A tryptophan near the end of the target's chain is the most distinctive residue of this site, a surface made mostly of loops, with a small hydrophobic patch and several acidic side chains. The target is a cupin type-2 domain-containing protein, and the binder is a nanobody.

Target sequence: MTTETLENVEGRDIGSGVSIIRERTDVDGSGPRLHQHPYRETFVIIHGRARFTIGDSEREGGAGDVLVVPAEAPHKFAVIGPEVYEAVHIHESDHFITEWLE

Starting nanobody: QVQLQESGGGLVQAGGSLRLSCTASGRTSSINVMGWFRQAPGKDREFVAAIDLISPGTDNAGSVKGRFTISRDNAKNTVYLQMNSLKPEDTAVYYCAAGRFLGGTEEKFYKYWGQGTQVTVSS

Predicted starting complex, target first:
């Protein structure tokens, strides 16, 4: 690949219908405030754990899990450290669109 | 891998205004959020404001809400903190910080930090 890790890639820049975030952090509690997208978002968790709030439900996701957040569903997550959280977040859009609810 | 450089600090009378700038360089694709913290003498460093670099979204500490506005110029990799209606208690060293997520207000959520710029508000 390149000499640097690409953390955020919008599909429109690479000819893809999806945009990708590669997340890697060990900071306990790290994560976005409540928000939603006009598209689905899929979390493919490779390592570690995070607590997800999706709609009215809260659940833990860990290595090997695949979580899907529906379009227009309010959500947030918080990394559970000190183990490294590593995941691929797939946005079903060729660019990032976020509506912050908090 | 990311360097943050603040500018715009200085001395201003109470009620006045000041605009801080912070320019990011290096591996800027690794950051999604830039913001400001401040530290008054003898106090812990505290969150002031942050802005998402990808989508519309800001966060402001309650003590500065309505007085401070954070904005960005992505073409210049620069964020601005417009400080209006300044009070003596706004006197502090202001630090630019960068991280990945909007919503975190603790220092541990910000990986990159500038060296700080002094803002002094005289009564």
């Amino acid at each position: 690949m390149t000499t640097e890790t690409l953390e955020n890639v919008e599909g429109r820049d690479i000819g893809s219908g999806v945009s990708i975030i590669r997340e890697r952090t060990d900071v306990d509690g790290s994560g976005p405030r409540l928000h939603q997208h006009p598209y689905r978002e899929t979390f493919v968790i490779i390592h570690g754990r995070a607590r997800f709030t999706i709609g009215d439900s809260e659940r833990e996701g860990g290595a090997g899990d695949v979580l899907v957040v529906p379009a227009e569903a309010p959500h947030k997550f918080a990394v559970i450290g000190p183990e490294v959280y590593e995941a691929v977040h797939i946005h079903e859009s060729d660019h990032f669109i976020t509506e912050w609810l908090e | 891998q990311v360097q943050l450089q603040e500018s715009g600090g200085g001395l201003v009378q109470a009620g006045g205004s000041l605009r801080l700038s912070c320019t990011a360089s290096g591996r800027t694709s690794s950051i999604n959020v830039m913001g400001w913290f401040r530290q008054a003498p003898g106090k812990d460093r505290e969150f002031v404001a942050a802005i998402d670099l990808i989508s519309p979204g800001t966060d402001n500490a309650g003590s500065v809400k309505g007085r401070f506005t954070i904005s960005r110029d992505n073409a210049k990799n620069t964020v601005y903190l417009q400080m209006n209606s300044l009070k003596p208690e706004d006197t502090a060293v202001y630090y630019c910080a960068a991280g990945r997520f909007l919503g975190g207000t603790e220092e541990k959520f910000y990986k990159y930090w500038g060296q700080g710029t002094q803002v002094t508000v005289s009564s």

Nothing here is measured in a lab: the structures and all effects on binding are a model's predictions. Each variant is made from the best design so far, called the reference, and compared with it. Residues are numbered sequentially along each chain, without an antibody numbering scheme.

## Variant 1: proline at 101

Q: The binder's Phe101, in CDR3, rests against the target's Glu23, Ser30, Gly31, Pro32 and Phe77. What does p.Phe101Pro do?

A: It is predicted to weaken binding greatly, and the model finds no convincing placement for the nanobody. Proline removes the aromatic ring and restricts the backbone, and either could unsettle the loop.

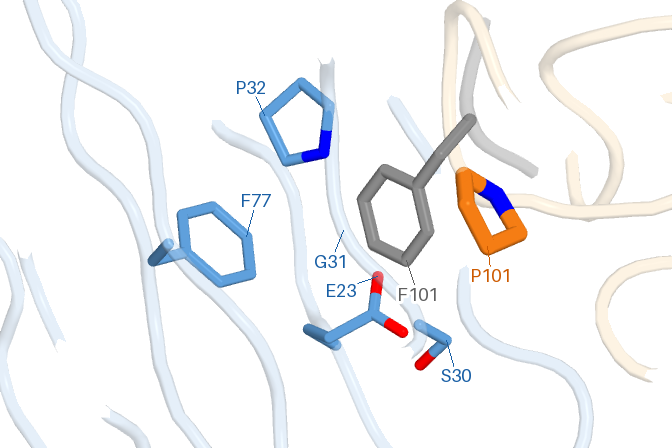
The p.Phe101Pro site, with the old side chain in gray, the new one in orange and target residues, including Glu23, Pro32 and Phe77, in blue. Here and below, any dashes link polar atoms that lie close in one sampled model; the text counts only contacts that most of the models share.

## Variant 2: tryptophan at 101

Q: How does p.Phe101Trp fare on the same target patch, around Glu23, Pro32 and Phe77?

A: It ranks better and becomes the reference. Trp101 gives up the target's Ser30 but keeps the other neighbors, reaches Ile21 and forms a hydrogen bond with Glu23. The indole probably suits this mixed patch because it combines a broad nonpolar face with an NH donor.

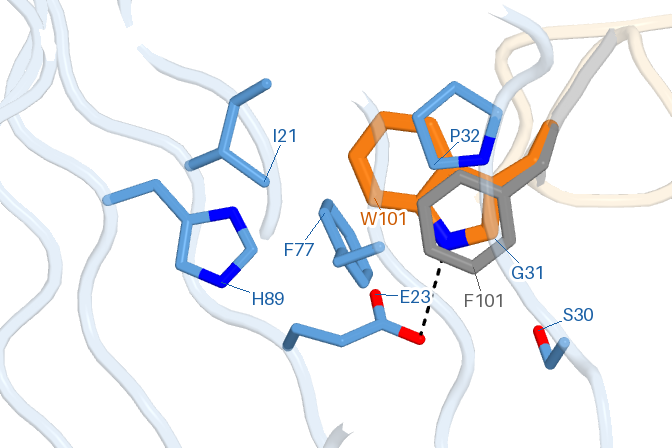
The p.Phe101Trp replacement among the target's Ile21, Glu23, Pro32, Phe77 and His89.

## Variant 3: glutamine at 27, lysine at 29

Q: In CDR1, Arg27 lies against the target's Thr5, hydrogen-bonds to its backbone and forms a salt bridge with Glu7, while Ser29 only grazes Glu7 and Asn8. What comes of p.Arg27Gln + p.Ser29Lys?

A: The pair is predicted to boost binding substantially, and both replacements carry forward. Gln27 and Lys29 sit against the target's Glu7, and Lys29 adds a backbone-to-backbone hydrogen bond with Asn8 and a salt bridge with Asp13. The binder's Arg100 also gains a hydrogen bond to the target's Leu6 backbone. The positive charge may be better placed at 29, but neither replacement is tested alone.

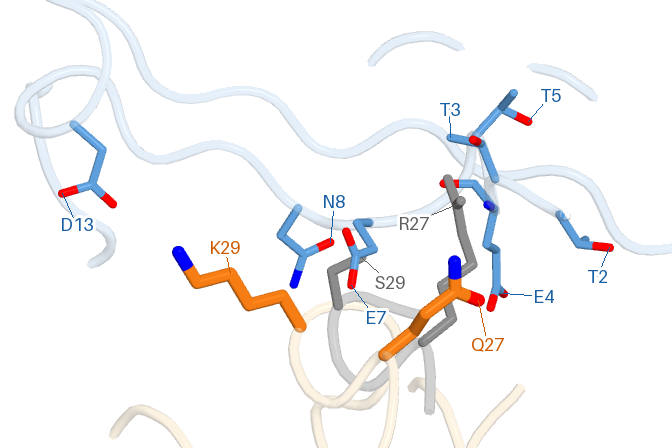
The p.Arg27Gln + p.Ser29Lys pair beside the target's Thr5, Glu7, Asn8 and Asp13.

## Variant 4: tyrosine at 32

Q: Asn32 in CDR1 makes a hydrogen bond with the target's Asn8. What happens with p.Asn32Tyr?

A: The variant ranks far worse, with no reliable bound arrangement. Tyrosine can form hydrogen bonds too, but it is probably too bulky to stand in for a short amide here.

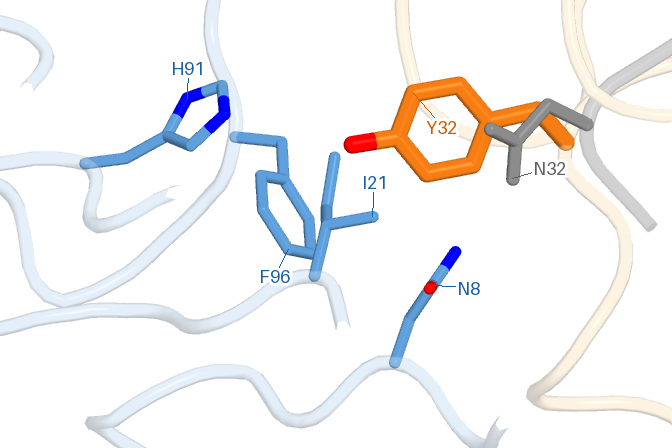
A view of p.Asn32Tyr with the target's Asn8, Ile21, His91 and Phe96.

## Variant 5: proline at 30

Q: The binder's Ser30 leans on the target's Glu7. How does p.Ser30Pro compare?

A: It is computed to be highly unfavorable. Pro30 has no consistent partner, the binder's Gln27 and Lys29 both leave Glu7, and Lys29 loses its backbone pairing with the target's Asn8. A salt bridge gained between the binder's Asp59 and the target's Arg33 does not compensate. Proline likely bends CDR1 out of its fitting shape.

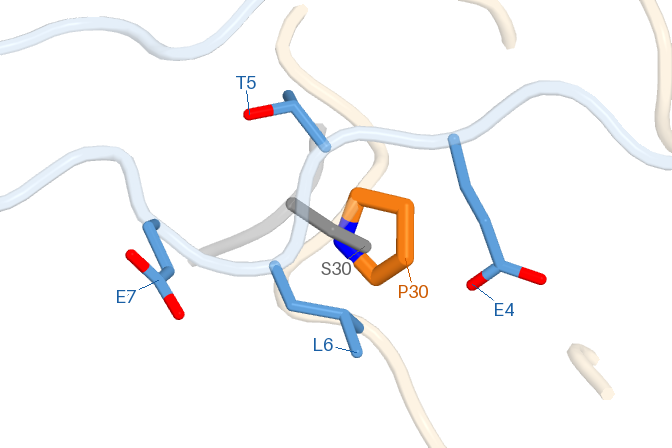
The p.Ser30Pro replacement alongside target residues Glu4 through Glu7.

## Variant 6: phenylalanine at 112

Q: Tyr112 in CDR3 makes no lasting contact with the target. What is the effect of removing its hydroxyl with p.Tyr112Phe?

A: This is predicted to diminish binding. Phe112 likewise has no steady partner, yet the binder's Gln27 and Lys29 lose their packing against Glu7, and Arg100 its bond to the target's Leu6. Local contacts do not explain this, so the effect may be indirect.

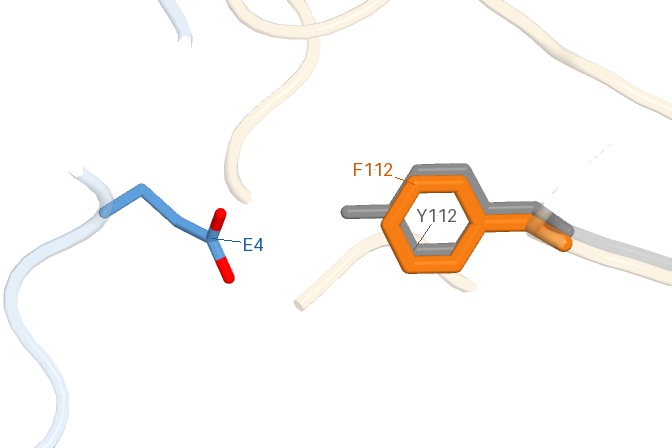
The p.Tyr112Phe replacement, drawn with the target's Glu4.

## Variant 7: tyrosine at 54

Q: Ile54 in CDR2 sits against the target's Phe96. What does p.Ile54Tyr change?

A: It is predicted to strengthen binding and joins the reference. Tyr54 keeps Phe96, extends to the target's Glu10 and hydrogen-bonds to Asn8, so a ring with a polar tip seems to suit this spot.

Nearby, the binder's Ser55 switches its hydrogen bond from the target's Thr98 backbone to Trp100, while Pro56 loses its backbone bond to that tryptophan. The binder's Asp59 regains the salt bridge with Arg33 seen in the starting design.

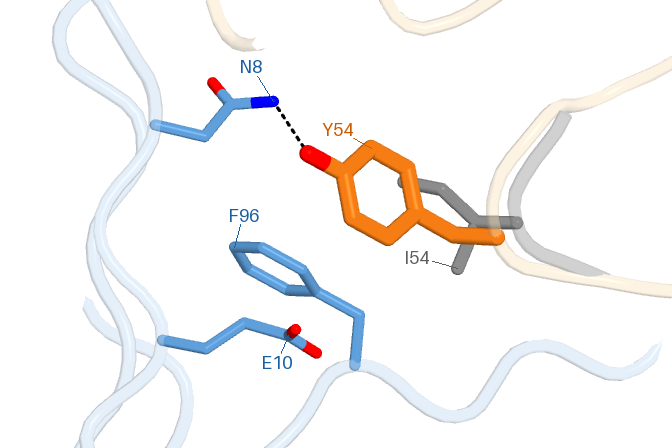
A close-up of p.Ile54Tyr with the target's Asn8, Glu10 and Phe96.

## Variant 8: histidine at 102

Q: Leu102 in CDR3 nestles against the target's Arg33 and Trp100 and shares a backbone hydrogen bond with Arg33. Where does p.Leu102His rank?

A: It ranks much worse. His102 retains only the packing against Arg33, and the nanobody shifts. CDR1 picks up contacts with the target's Glu4 and Leu6, rearranges around Glu7 and loses its backbone pairing with Asn8. A polar imidazole is probably a poor substitute for leucine beside the tryptophan.

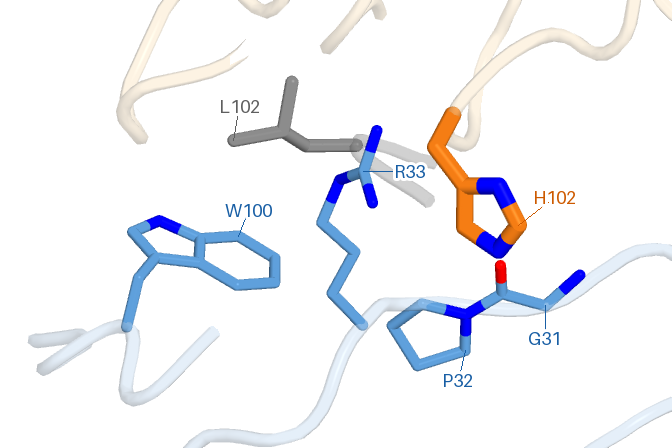
The p.Leu102His site with the target's Gly31, Pro32, Arg33 and Trp100.

## Variant 9: aspartate at 103

Q: The binder's Gly103 just brushes the target's Gly31, Pro32 and Arg33. What follows from p.Gly103Asp?

A: Predicted binding weakens sharply, and the model cannot settle on a complex. Although a target arginine is close enough to suggest a charge pair, the loop may need glycine's small size or unusual backbone freedom.

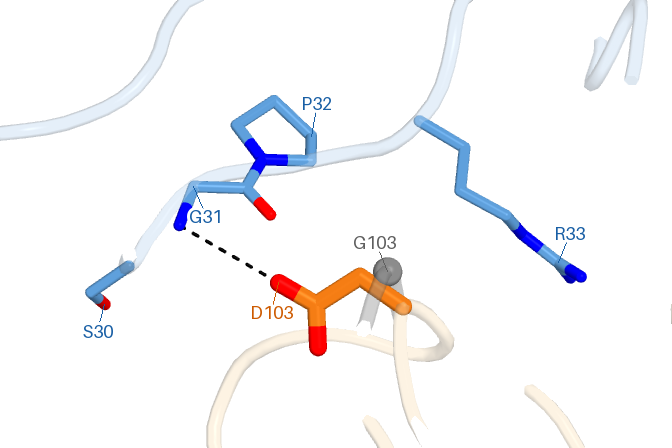
The p.Gly103Asp replacement next to target residues Ser30 through Arg33.

## Variant 10: tryptophan at 100

Q: The binder's Arg100 forms a salt bridge with the target's Glu23 and hydrogen bonds with Asn8 and the backbones of Leu6 and Arg22. How does p.Arg100Trp fare?

A: The replacement is computed to be strongly unfavorable, leaving no trustworthy bound structure. An indole lacks arginine's charge and fan of hydrogen bond donors, so it presumably cannot maintain this network.

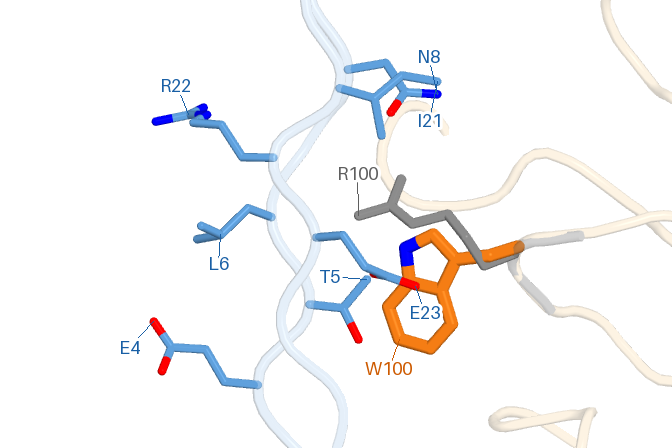
The p.Arg100Trp variant laid onto the reference pose, with the target's Leu6, Asn8, Arg22 and Glu23.

## Variant 11: isoleucine at 108

Q: Lys108 in CDR3 runs along the target's Val27 and hydrogen-bonds to the Asp28 backbone. What does p.Lys108Ile do?

A: It is predicted to diminish binding greatly, and the nanobody's position becomes uncertain. Isoleucine could in principle pack against valine, but it is shorter, branched and has no amino group, which may account for the loss.

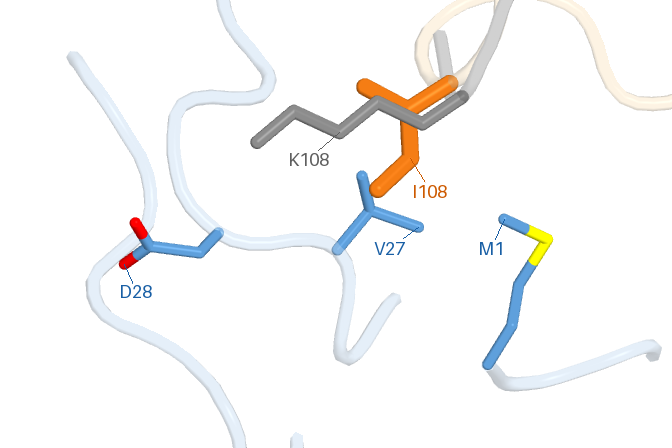
The p.Lys108Ile variant overlaid on the reference pose, near the target's Met1, Val27 and Asp28.

## Variant 12: alanine at 55, phenylalanine at 101

Q: The binder's Ser55 hydrogen-bonds to the target's Trp100. The binder's Trp101 now touches Ile21, Glu23, Gly31, Pro32, Phe77 and His89, with a hydrogen bond to Glu23. What is the result of p.Ser55Ala + p.Trp101Phe?

A: Together they rank far worse. Both hydrogen bonds disappear: Ala55 rests on the target's Thr98, and Phe101 returns to its original contacts, without Ile21 or His89. Contacts with the target's Thr3, Thr5 and Leu6 are also lost elsewhere. Variant 2 suggests that the smaller ring contributes, but the share due to Ala55 is unknown.

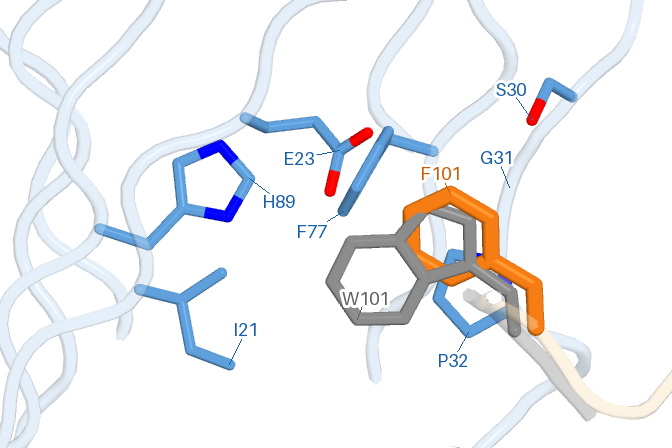
The p.Trp101Phe replacement among the target's Ile21, Glu23, Pro32, Phe77 and His89.

## Variant 13: threonine at 111

Q: Lys111 in CDR3 hydrogen-bonds to the target's Thr5 and the backbone of Thr3. What happens with p.Lys111Thr?

A: Predicted binding is about the same, and the reference keeps its lysine. Thr111 loses those bonds and only skims Thr3. Hydrogen bonds to a possibly mobile chain end may be worth little when water can replace them.

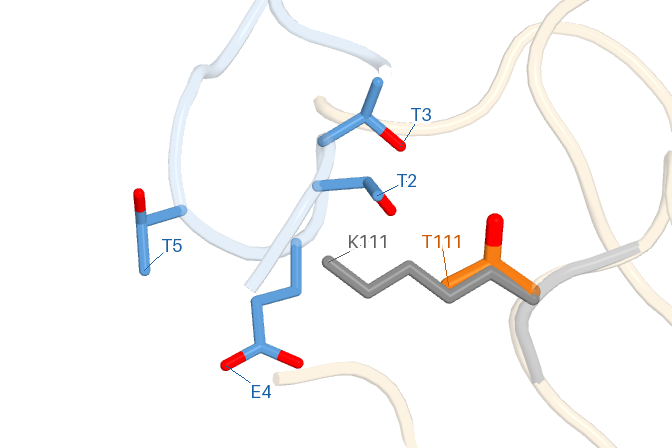
A view of p.Lys111Thr with target residues Thr2 through Thr5.

## Variant 14: isoleucine at 101

Q: The binder's Trp101 covers the target patch around Ile21, Pro32 and Phe77 and bonds to Glu23. How does p.Trp101Ile compare?

A: It is predicted to weaken binding severely, and no dependable complex emerges. Hydrophobicity alone seems insufficient, as isoleucine offers neither a wide flat face nor a side-chain donor.

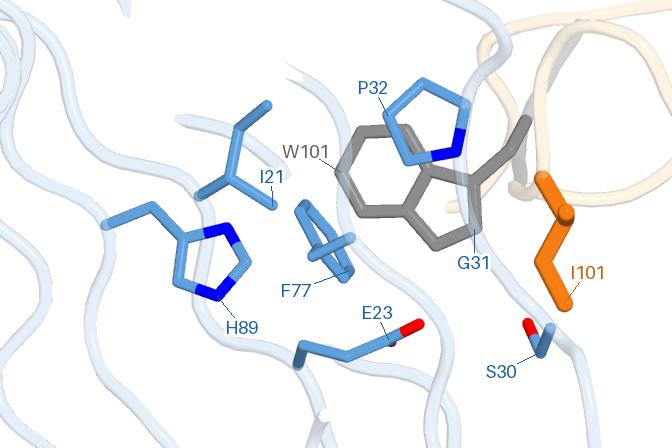
The p.Trp101Ile variant placed on the reference pose, with the target's Ile21, Glu23, Pro32 and Phe77.

## Variant 15: threonine at 101

Q: What about p.Trp101Thr, which puts a hydroxyl where the indole meets the target's Glu23 and its hydrophobic neighbors?

A: This ranks far worse, and the model cannot place the binder with confidence. Threonine can donate a hydrogen bond, but it is probably too short to reach Glu23 or cover the patch.

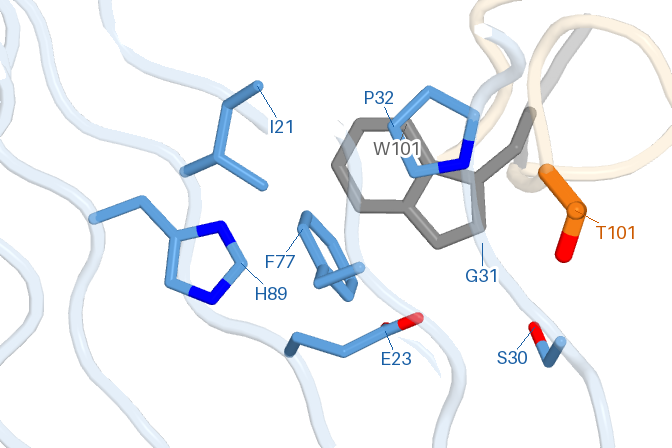
The p.Trp101Thr variant superimposed on the reference pose, with the target's Ile21, Glu23, Phe77 and His89.

## Variant 16: glutamate at 100

Q: The binder's Arg100 links the target's Leu6, Asn8, Arg22 and Glu23. What does reversing its charge with p.Arg100Glu do?

A: The change is computed to be very unfavorable, with no well-defined binding mode. Glutamate likely repels Glu23 and cannot donate arginine's hydrogen bonds. Since neutral tryptophan also fares badly, repulsion is probably only part of the reason.

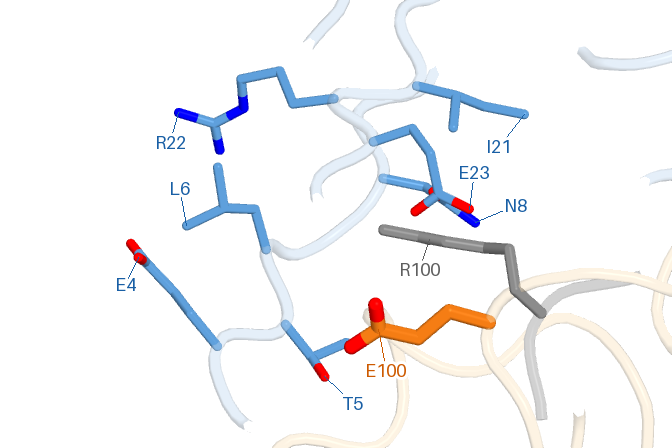
The p.Arg100Glu variant laid onto the reference pose, beside the target's Leu6, Asn8, Arg22 and Glu23.

## What this target wants from a binder

The best design carries p.Arg27Gln + p.Ser29Lys + p.Ile54Tyr + p.Phe101Trp. It ranks far better than the starting nanobody, and its interface is predicted with confidence.

Final nanobody: QVQLQESGGGLVQAGGSLRLSCTASGQTKSINVMGWFRQAPGKDREFVAAIDLYSPGTDNAGSVKGRFTISRDNAKNTVYLQMNSLKPEDTAVYYCAAGRWLGGTEEKFYKYWGQGTQVTVSS

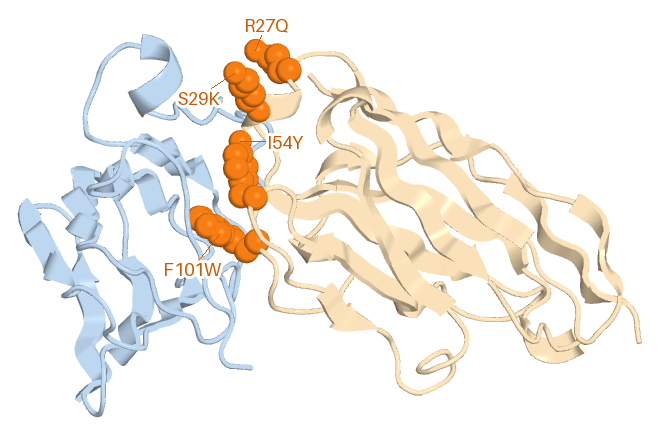
The whole final complex, with the target in pale blue, the binder in pale orange and the side chains that differ from the start as orange spheres.

The predictions favor an interface centered on CDR3. Position 100 calls for arginine, a positive hydrogen bond donor facing the target's Glu23, Asn8 and nearby backbone. Position 101 calls for a large aromatic, with tryptophan the best of those tried. Leucine at 102 suits the target's Arg33 and Trp100, while glycine at 103 and lysine at 108 are each strongly preferred to the one alternative tested.

Around that core, the model favors tyrosine at binder position 54, spanning the target's Phe96 and Asn8, and a compact asparagine at 32. It also favors Gln27 and Lys29 as a pair, with the lysine reaching the target's Asp13. Binder position 111 tolerates threonine.

The predictions argue against proline at 30 or 101, smaller side chains at 101, removing the positive donors at 100 or 108, and adding bulk at 32 or an acid at 103. They also favor keeping the binder's Tyr112, a reminder that a residue can matter without steadily touching the target.